An arginine on a helical face of the target, a ferritin from Bacteroidota, marked the site, lying where nonpolar side chains met charged ones. A 67-residue minibinder was mutated against this surface. All structures and binding effects described here were computed, and none was measured.

Target sequence: MKDILRRHQVLSEEITDILNKQVKIEAQSSASYLALAAWCDVRGYDNCAAFFFKQSEEERKHQMKIFRYLTDMECNAISPAVAESQYEFGSLREVFEKALEMEISVTDAIHDIVRACRKAGDIATEEFMRWFVQEQIEEEFVARRTLELFDVLGEDKIALGMIEERVLHVEYDGGEEG

Starting binder: LVEQIRAVFQQIREVAADDSLSPEERAEAMARLKAEFNALVDEWEAEFWEKWYGPGGYIYNKFYNDQ

Folding the sequences together gives this model.
Amino acid sequence: MKDILRRHQVLSEEITDILNKQVKIEAQSSASYLALAAWCDVRGYDNCAAFFFKQSEEERKHQMKIFRYLTDMECNAISPAVAESQYEFGSLREVFEKALEMEISVTDAIHDIVRACRKAGDIATEEFMRWFVQEQIEEEFVARRTLELFDVLGEDKIALGMIEERVLHVEYDGGEEG
Amino acid sequence: LVEQIRAVFQQIREVAADDSLSPEERAEAMARLKAEFNALVDEWEAEFWEKWYGPGGYIYNKFYNDQ
Repeated sequence: MKDILRRHQVLSEEITDILNKQVKIEAQSSASYLALAAWCDVRGYDNCAAFFFKQSEEERKHQMKIFRYLTDMECNAISPAVAESQYEFGSLREVFEKALEMEISVTDAIHDIVRACRKAGDIATEEFMRWFVQEQIEEEFVARRTLELFDVLGEDKIALGMIEERVLHVEYDGGEEG
Repeated sequence: LVEQIRAVFQQIREVAADDSLSPEERAEAMARLKAEFNALVDEWEAEFWEKWYGPGGYIYNKFYNDQ
């Protein structure tokens, strides 16, 4: 070690930039899920509100995981500005359409990071991102299957009640106890 | 499987609308139908997962095989 005061950025500028963009994307997702939760809560969709409050917290954990990775690699981690999230929706179906749209966009961004890592030969960051790849499989599944239920049942009061009760039946880690 | 889910859901609609049922009869019928509905949806979700997100599914292949 030649000079302990001189620091080298461990990640390339390209990888640092795309990871900082992902921090912002995750922060925006957290804010957007909070808006979905509020829309549900005021309308008495209590199960959906609880689900979206939990999802907002999960997206914040994703944001922090990437942010901490950047700081652990001694890179500039940028605390992002977050735009006002959409908070008006015409139906519960539209709320889940927004959720799926967001998750697909996040998945695409995560895949872009993995491709950038492969091109740059950044093996450590590619491995770090594999956790996010797996998480997105589950995140998209939940939103997509809920929309498929709307297609099967429709959107009348009875259908909405059945769909809302179903939202809490989601268990992806295989260990939830009742 | 979807047709079975729709059939059970239609029965749920009929029980909800059947004024000839006592509250106790309606609750019992509804509980039975909801249990059947949830069992069918569990099976449908497993099939949906396999089609789209399990090994060999479209989304799985996008994540793991096209990279």

That arginine, Arg166, initially met Asn38, Val41, Asp42 and Glu45 on the binder's second helix. Throughout, residues numbered above 100 belong to the target and the rest to the binder. Each mutant was compared with its parent sequence, the best design at that point.

## Mutant 1

With Phe9 to Ala and Phe48 to Leu, predicted binding improved over the starting sequence. In helix 1, Phe9 had touched target Leu153, Ile158, Ala159 and Met162, whereas alanine reached only Met162. In helix 2, Leu48 kept Arg145 and Glu148 but gave up Phe141 and Arg144. Meanwhile, Trp52 settled against Arg145 and Glu148, and Arg6 gained a hydrogen bond to the Asp151 backbone. Smaller side chains may have let their neighbours seat better, though neither mutation was tested alone. Both were carried forward.

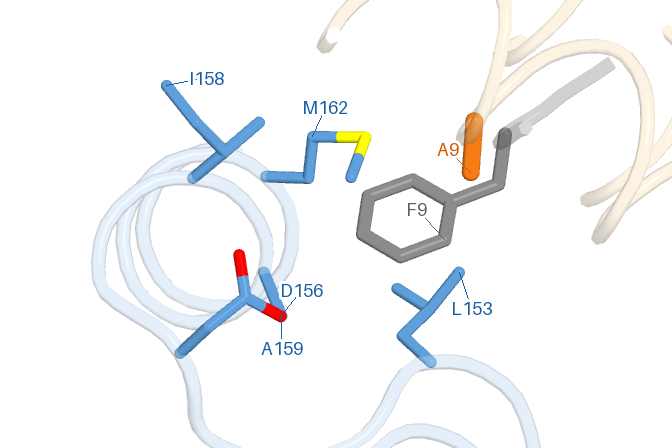
Phe9 to Ala near target Leu153, Ile158 and Met162, with the old side chain gray, the new one orange and target residues blue. Here and below, any dashes link polar atoms that lie close in one sampled model; some don't hold up in repeat predictions, and the text doesn't count them.

## Mutant 2

Ile5 to Lys and Arg6 to Ser sharply decreased predicted affinity relative to the parent sequence. Lys5 still lay against target Val152, but Ser6 only grazed it and lost arginine's hydrogen bonds to the Asp151 and Val152 backbone. Val2 and Ala9 also lost their packing, suggesting a loosened helix 1.

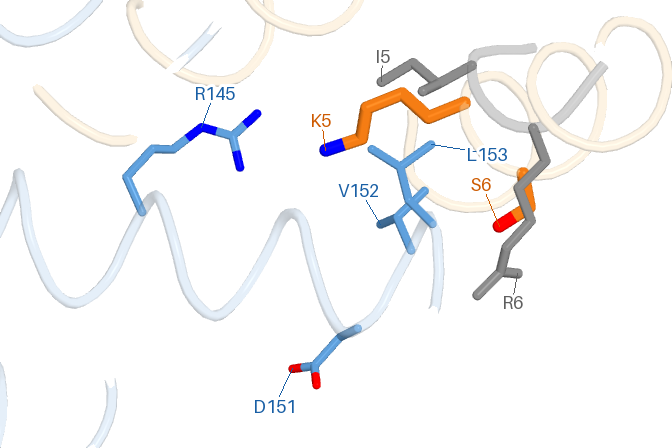
Arg6 to Ser and Ile5 to Lys near target Asp151, Val152 and Leu153.

## Mutant 3

The prediction for Ile5 to Thr and Ile12 to Val was a loss of binding. Both shortened helix 1 residues kept their partners, Val152 and Met162 respectively, and Val12 added Ile158. The cost may have come from placing a polar hydroxyl beside Val152, or from the lost bond between Arg6 and Asp151.

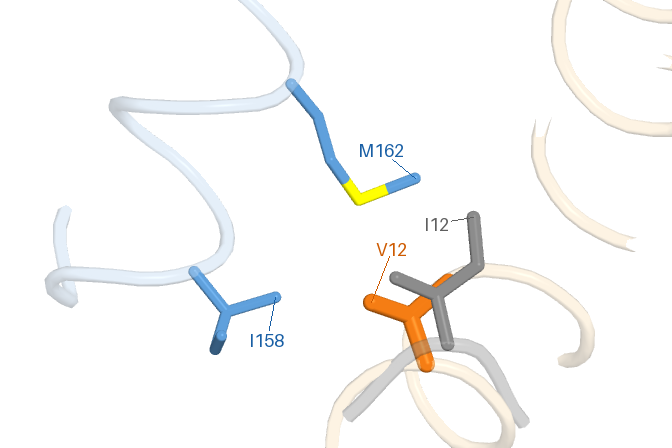
Ile12 to Val beside target Ile158 and Met162.

## Mutant 4

The binder bearing Phe37 to Trp and Tyr58 to Pro was predicted to hold the target less well than the parent sequence. In helix 2, Trp37 covered Leu153, Met162 and Arg166 as phenylalanine had, while loop position 58 had no lasting target contact in either form. Arg6 lost Asp151 and Lys62 moved near both Glu140 and the like-charged Arg144, but the mutated residues' own contacts did not explain the decline.

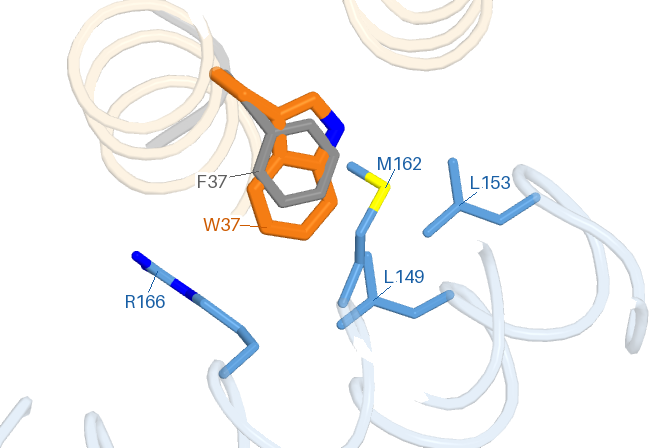
Phe37 to Trp among target Leu149, Leu153, Met162 and Arg166.

## Mutant 5

Modelled engagement waned with Phe37 to Ile, Glu45 to Tyr and Leu48 to Met, all in helix 2. Ile37 left Arg166 and scarcely reached Leu153 and Met162. Tyr45 stayed against Arg145 but lacked glutamate's salt bridges to Arg145 and Arg166, and Met48 traded Glu148 for Phe141. The binder shifted on the target, plausibly because packing and charge pairing were disrupted together.

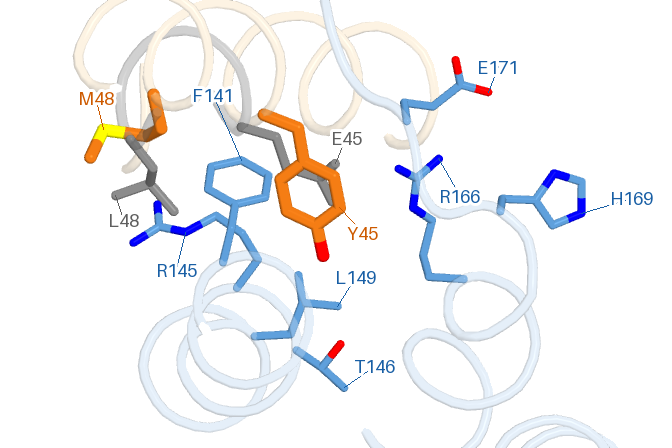
Glu45 to Tyr and Leu48 to Met near target Phe141, Arg145 and Arg166.

## Mutant 6

When Trp44 to Asp, Trp52 to Leu and Tyr58 to Gln were introduced, predicted binding declined. Asp44 replaced packing against Glu148, Leu149 and Val152 with a salt bridge to Arg145. Leu52 retained Phe141 but released Arg144, Arg145 and Glu148, and position 58 remained unengaged. The new charge pair apparently could not replace the broad tryptophan surfaces of helix 2.

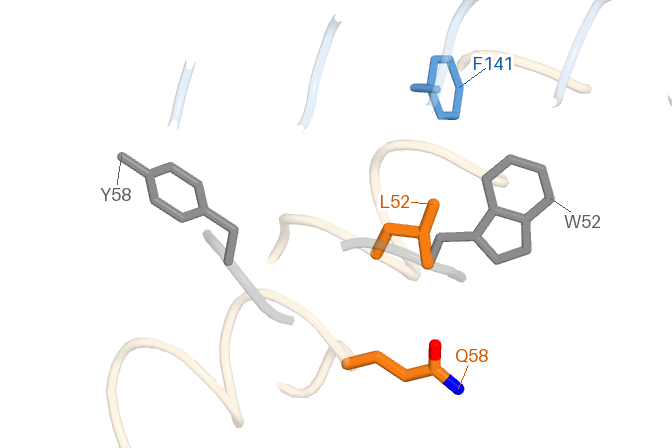
Trp52 to Leu and Tyr58 to Gln with target Phe141, the old binder overlaid on the new pose.

## Mutant 7

With Arg6 to Tyr, Ala9 to Leu and Asn38 to Leu, computed binding deteriorated. Tyr6 merely brushed Val152, without arginine's bonds to the target backbone, and Leu38 rested on Arg166 where asparagine had made a hydrogen bond. Leu9 exchanged Met162 for Leu153 and Ile158. The lost hydrogen bonds probably outweighed the added nonpolar contact.

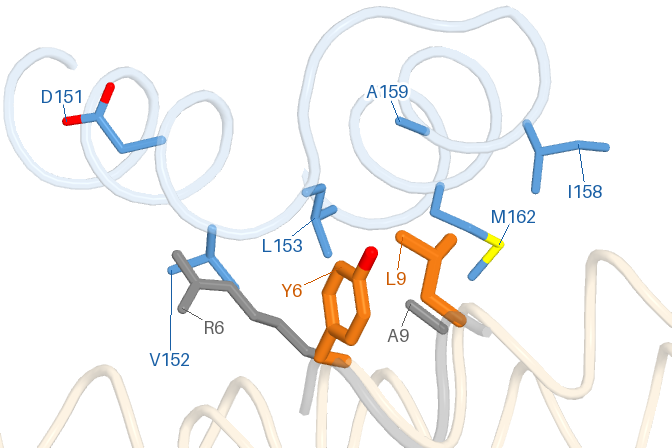
Ala9 to Leu and Arg6 to Tyr near target Val152, Leu153, Ile158 and Met162.

## Mutant 8

Ile12 to Leu, Leu48 to Gln and Tyr58 to Leu lowered predicted affinity. Position 12 kept Met162, and position 58 still had no stable partner. Gln48, however, lost leucine's packing against Arg145 and Glu148, only skimming Phe141 and Glu148. A polar amide may suit the hydrocarbon stems of those charged residues less well.

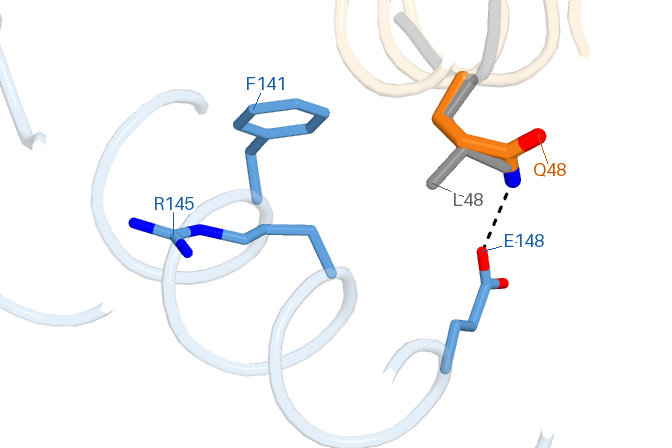
Leu48 to Gln beside target Phe141, Arg145 and Glu148.

## Mutant 9

For Phe37 to Glu, Glu45 to Leu and Tyr58 to His, the computed result was weaker binding. Glu37 kept Met162 but lost Leu153 and Arg166, Leu45 touched Arg145 without the former salt bridges, and His58 stayed unengaged. The likely problem was mismatched chemistry, with a charge facing a nonpolar patch and a hydrocarbon facing arginines.

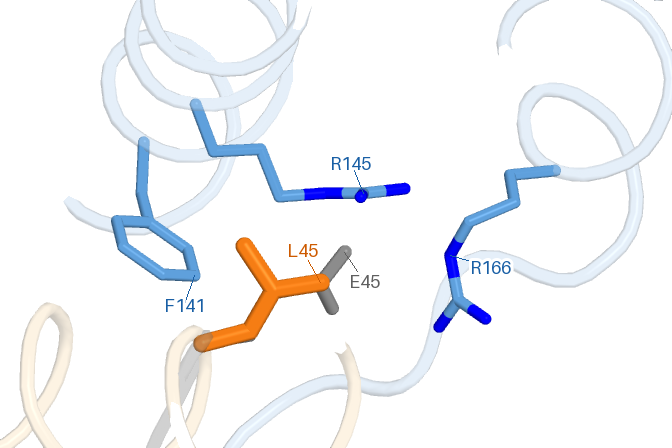
Glu45 to Leu near target Phe141, Arg145 and Arg166.

## Mutant 10

The binder carrying Ala9 to Val, Lys34 to Arg and Glu45 to Asp was expected to bind worse than the parent sequence. Val9 moved from Met162 to Leu153, while Arg34 preserved the salt bridge to Glu165 and Asp45 those to Arg145 and Arg166. Since Ile5 lost Val152 and Arg6 lost Asp151, a less well seated helix 1 was one possible cause.

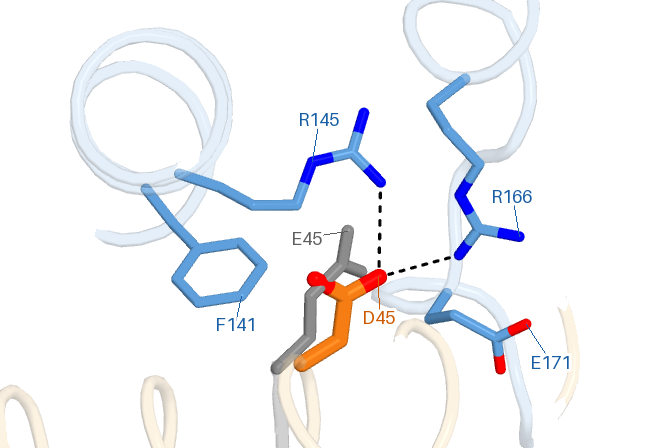
Glu45 to Asp near target Phe141, Arg145, Arg166 and Glu171.

## Mutant 11

Predicted engagement strengthened with Glu28 to Ala, Trp49 to Phe and Ile59 to Arg. In helix 2, position 28 stayed off the interface, and Phe49 kept tryptophan's contacts with Ile137 and Phe141. In helix 3, where isoleucine had lacked a partner, Arg59 formed a salt bridge with Glu140 despite the nearby positive Arg144. Tyr53 also gained a hydrogen bond to Glu140, while Trp52 retained only Arg144. Recruiting Glu140 plausibly drove the gain, although no mutation was isolated. All three entered the parent sequence.

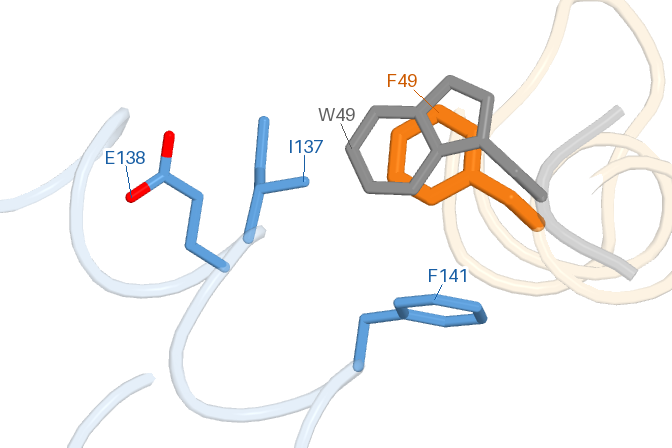
Trp49 to Phe beside target Ile137, Glu138 and Phe141.

## Mutant 12

When Ile5 to Val, Arg6 to Ala and Asp42 to Ser were made in the new parent sequence, predicted binding fell. Val5 and Ala6 hardly reached Val152, and arginine's bonds to the target backbone disappeared. Ser42 offered Arg166 a neutral hydrogen bond in place of a salt bridge. Any of these shortened side chains could have contributed.

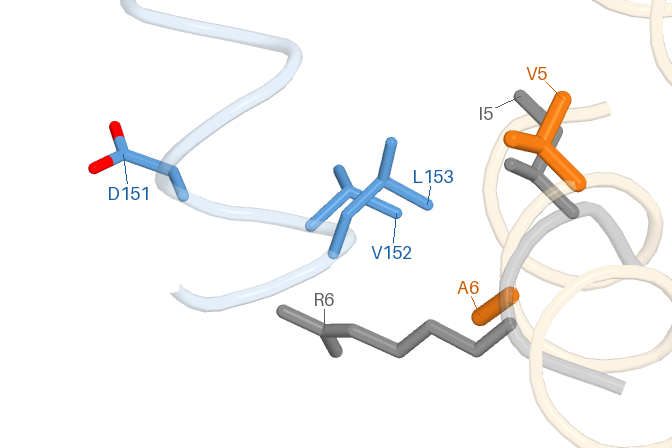
Arg6 to Ala and Ile5 to Val near target Asp151, Val152 and Leu153.

## Mutant 13

With Phe37 to Trp, Trp52 to Phe and Gln67 to Glu, modelled binding worsened. Trp37 kept Leu153, Met162 and Arg166, and Phe52 kept Arg144, but the terminal residue lost its backbone hydrogen bond to Arg118. The contacts left it unclear whether that loss or the altered ring sizes mattered more.

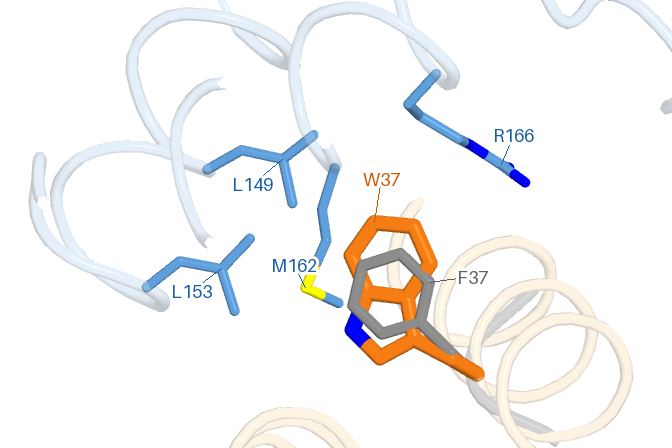
Phe37 to Trp beside target Leu149, Leu153, Met162 and Arg166.

## Mutant 14

After Tyr58 to Glu and Tyr64 to Phe, predicted affinity roughly matched that of the parent sequence. Position 58 again found no steady partner. In helix 3, Phe64 rested against Ile137, whereas tyrosine had only grazed it and Gln134. Neither tyrosine hydroxyl seemed essential, and the parent sequence was retained.

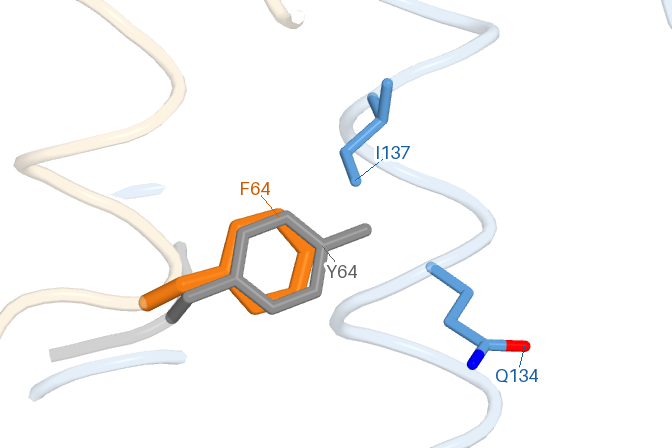
Tyr64 to Phe beside target Gln134 and Ile137.

## Mutant 15

The prediction for Glu45 to Asn and Trp52 to Asn was a large loss of binding. Asn45 touched and hydrogen-bonded to Arg145 but could not form glutamate's salt bridges, and Asn52 lost hold of Arg144. Farther away, Arg6 gave up its Asp151 bond and Val152 packing. Removing a charge and an aromatic surface together probably weakened the grip of helix 2.

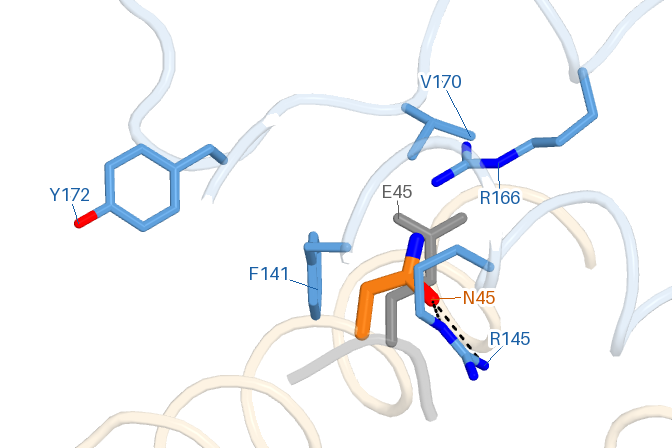
Glu45 to Asn near target Phe141, Arg145 and Arg166.

## Mutant 16

The binder bearing Arg13 to His, Asp42 to Tyr and Arg59 to His was predicted to bind far worse than the parent sequence. In helix 1, His13 kept Ile158 but lost the bond to the Leu153 backbone and reduced the Asp156 salt bridge to a hydrogen bond. Tyr42 and His59 made only glancing contact with their former salt-bridge partners, Arg166 and Glu140. Losing charge pairs on every helix may explain the size of the drop.

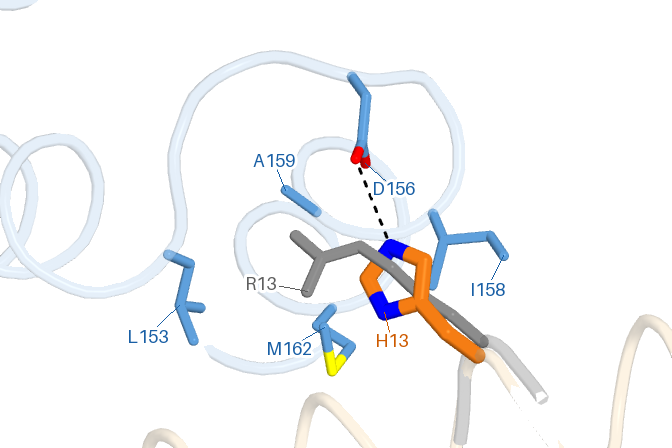
Arg13 to His near target Leu153, Asp156 and Ile158.

## Final design and interface preferences

Mutant 11 was the best design, with predicted binding far better than at the start. It carried Phe9 to Ala, Glu28 to Ala, Phe48 to Leu, Trp49 to Phe and Ile59 to Arg.

Final binder: LVEQIRAVAQQIREVAADDSLSPEERAAAMARLKAEFNALVDEWEAELFEKWYGPGGYRYNKFYNDQ

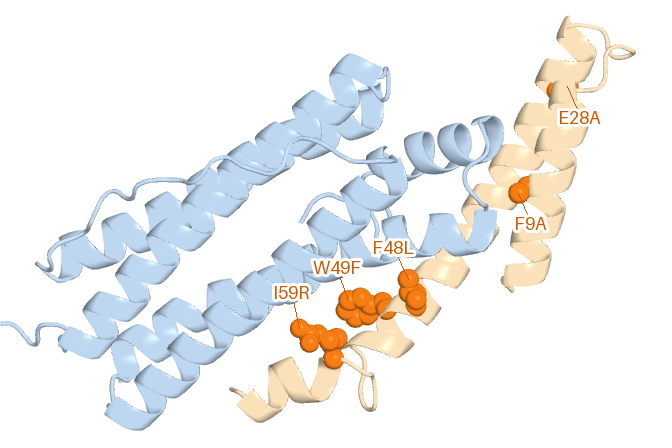
The final complex, with the target pale blue, the binder pale orange and side chains that differ from the start as orange spheres.

Because mutations always came in groups, preferences at single positions remained inferences. The predictions favored complementary charges: Asp42 and Glu45 facing target Arg166, Glu45 also facing Arg145, and Arg13 and Arg59 facing Asp156 and Glu140. They also favored Arg6, a long hydrogen-bond donor, against the target backbone at Asp151 and Val152.

Between these polar contacts, the predictions favored nonpolar side chains of fitting size: Phe37 against Leu153 and Met162, tryptophans at 44 and 52, a small residue at 9, leucine at 48 and an aromatic ring at 49. They disfavored designs that neutralized the salt bridges, replaced Arg6 or Phe37, or put polar side chains at the packing positions 5, 44, 48 and 52.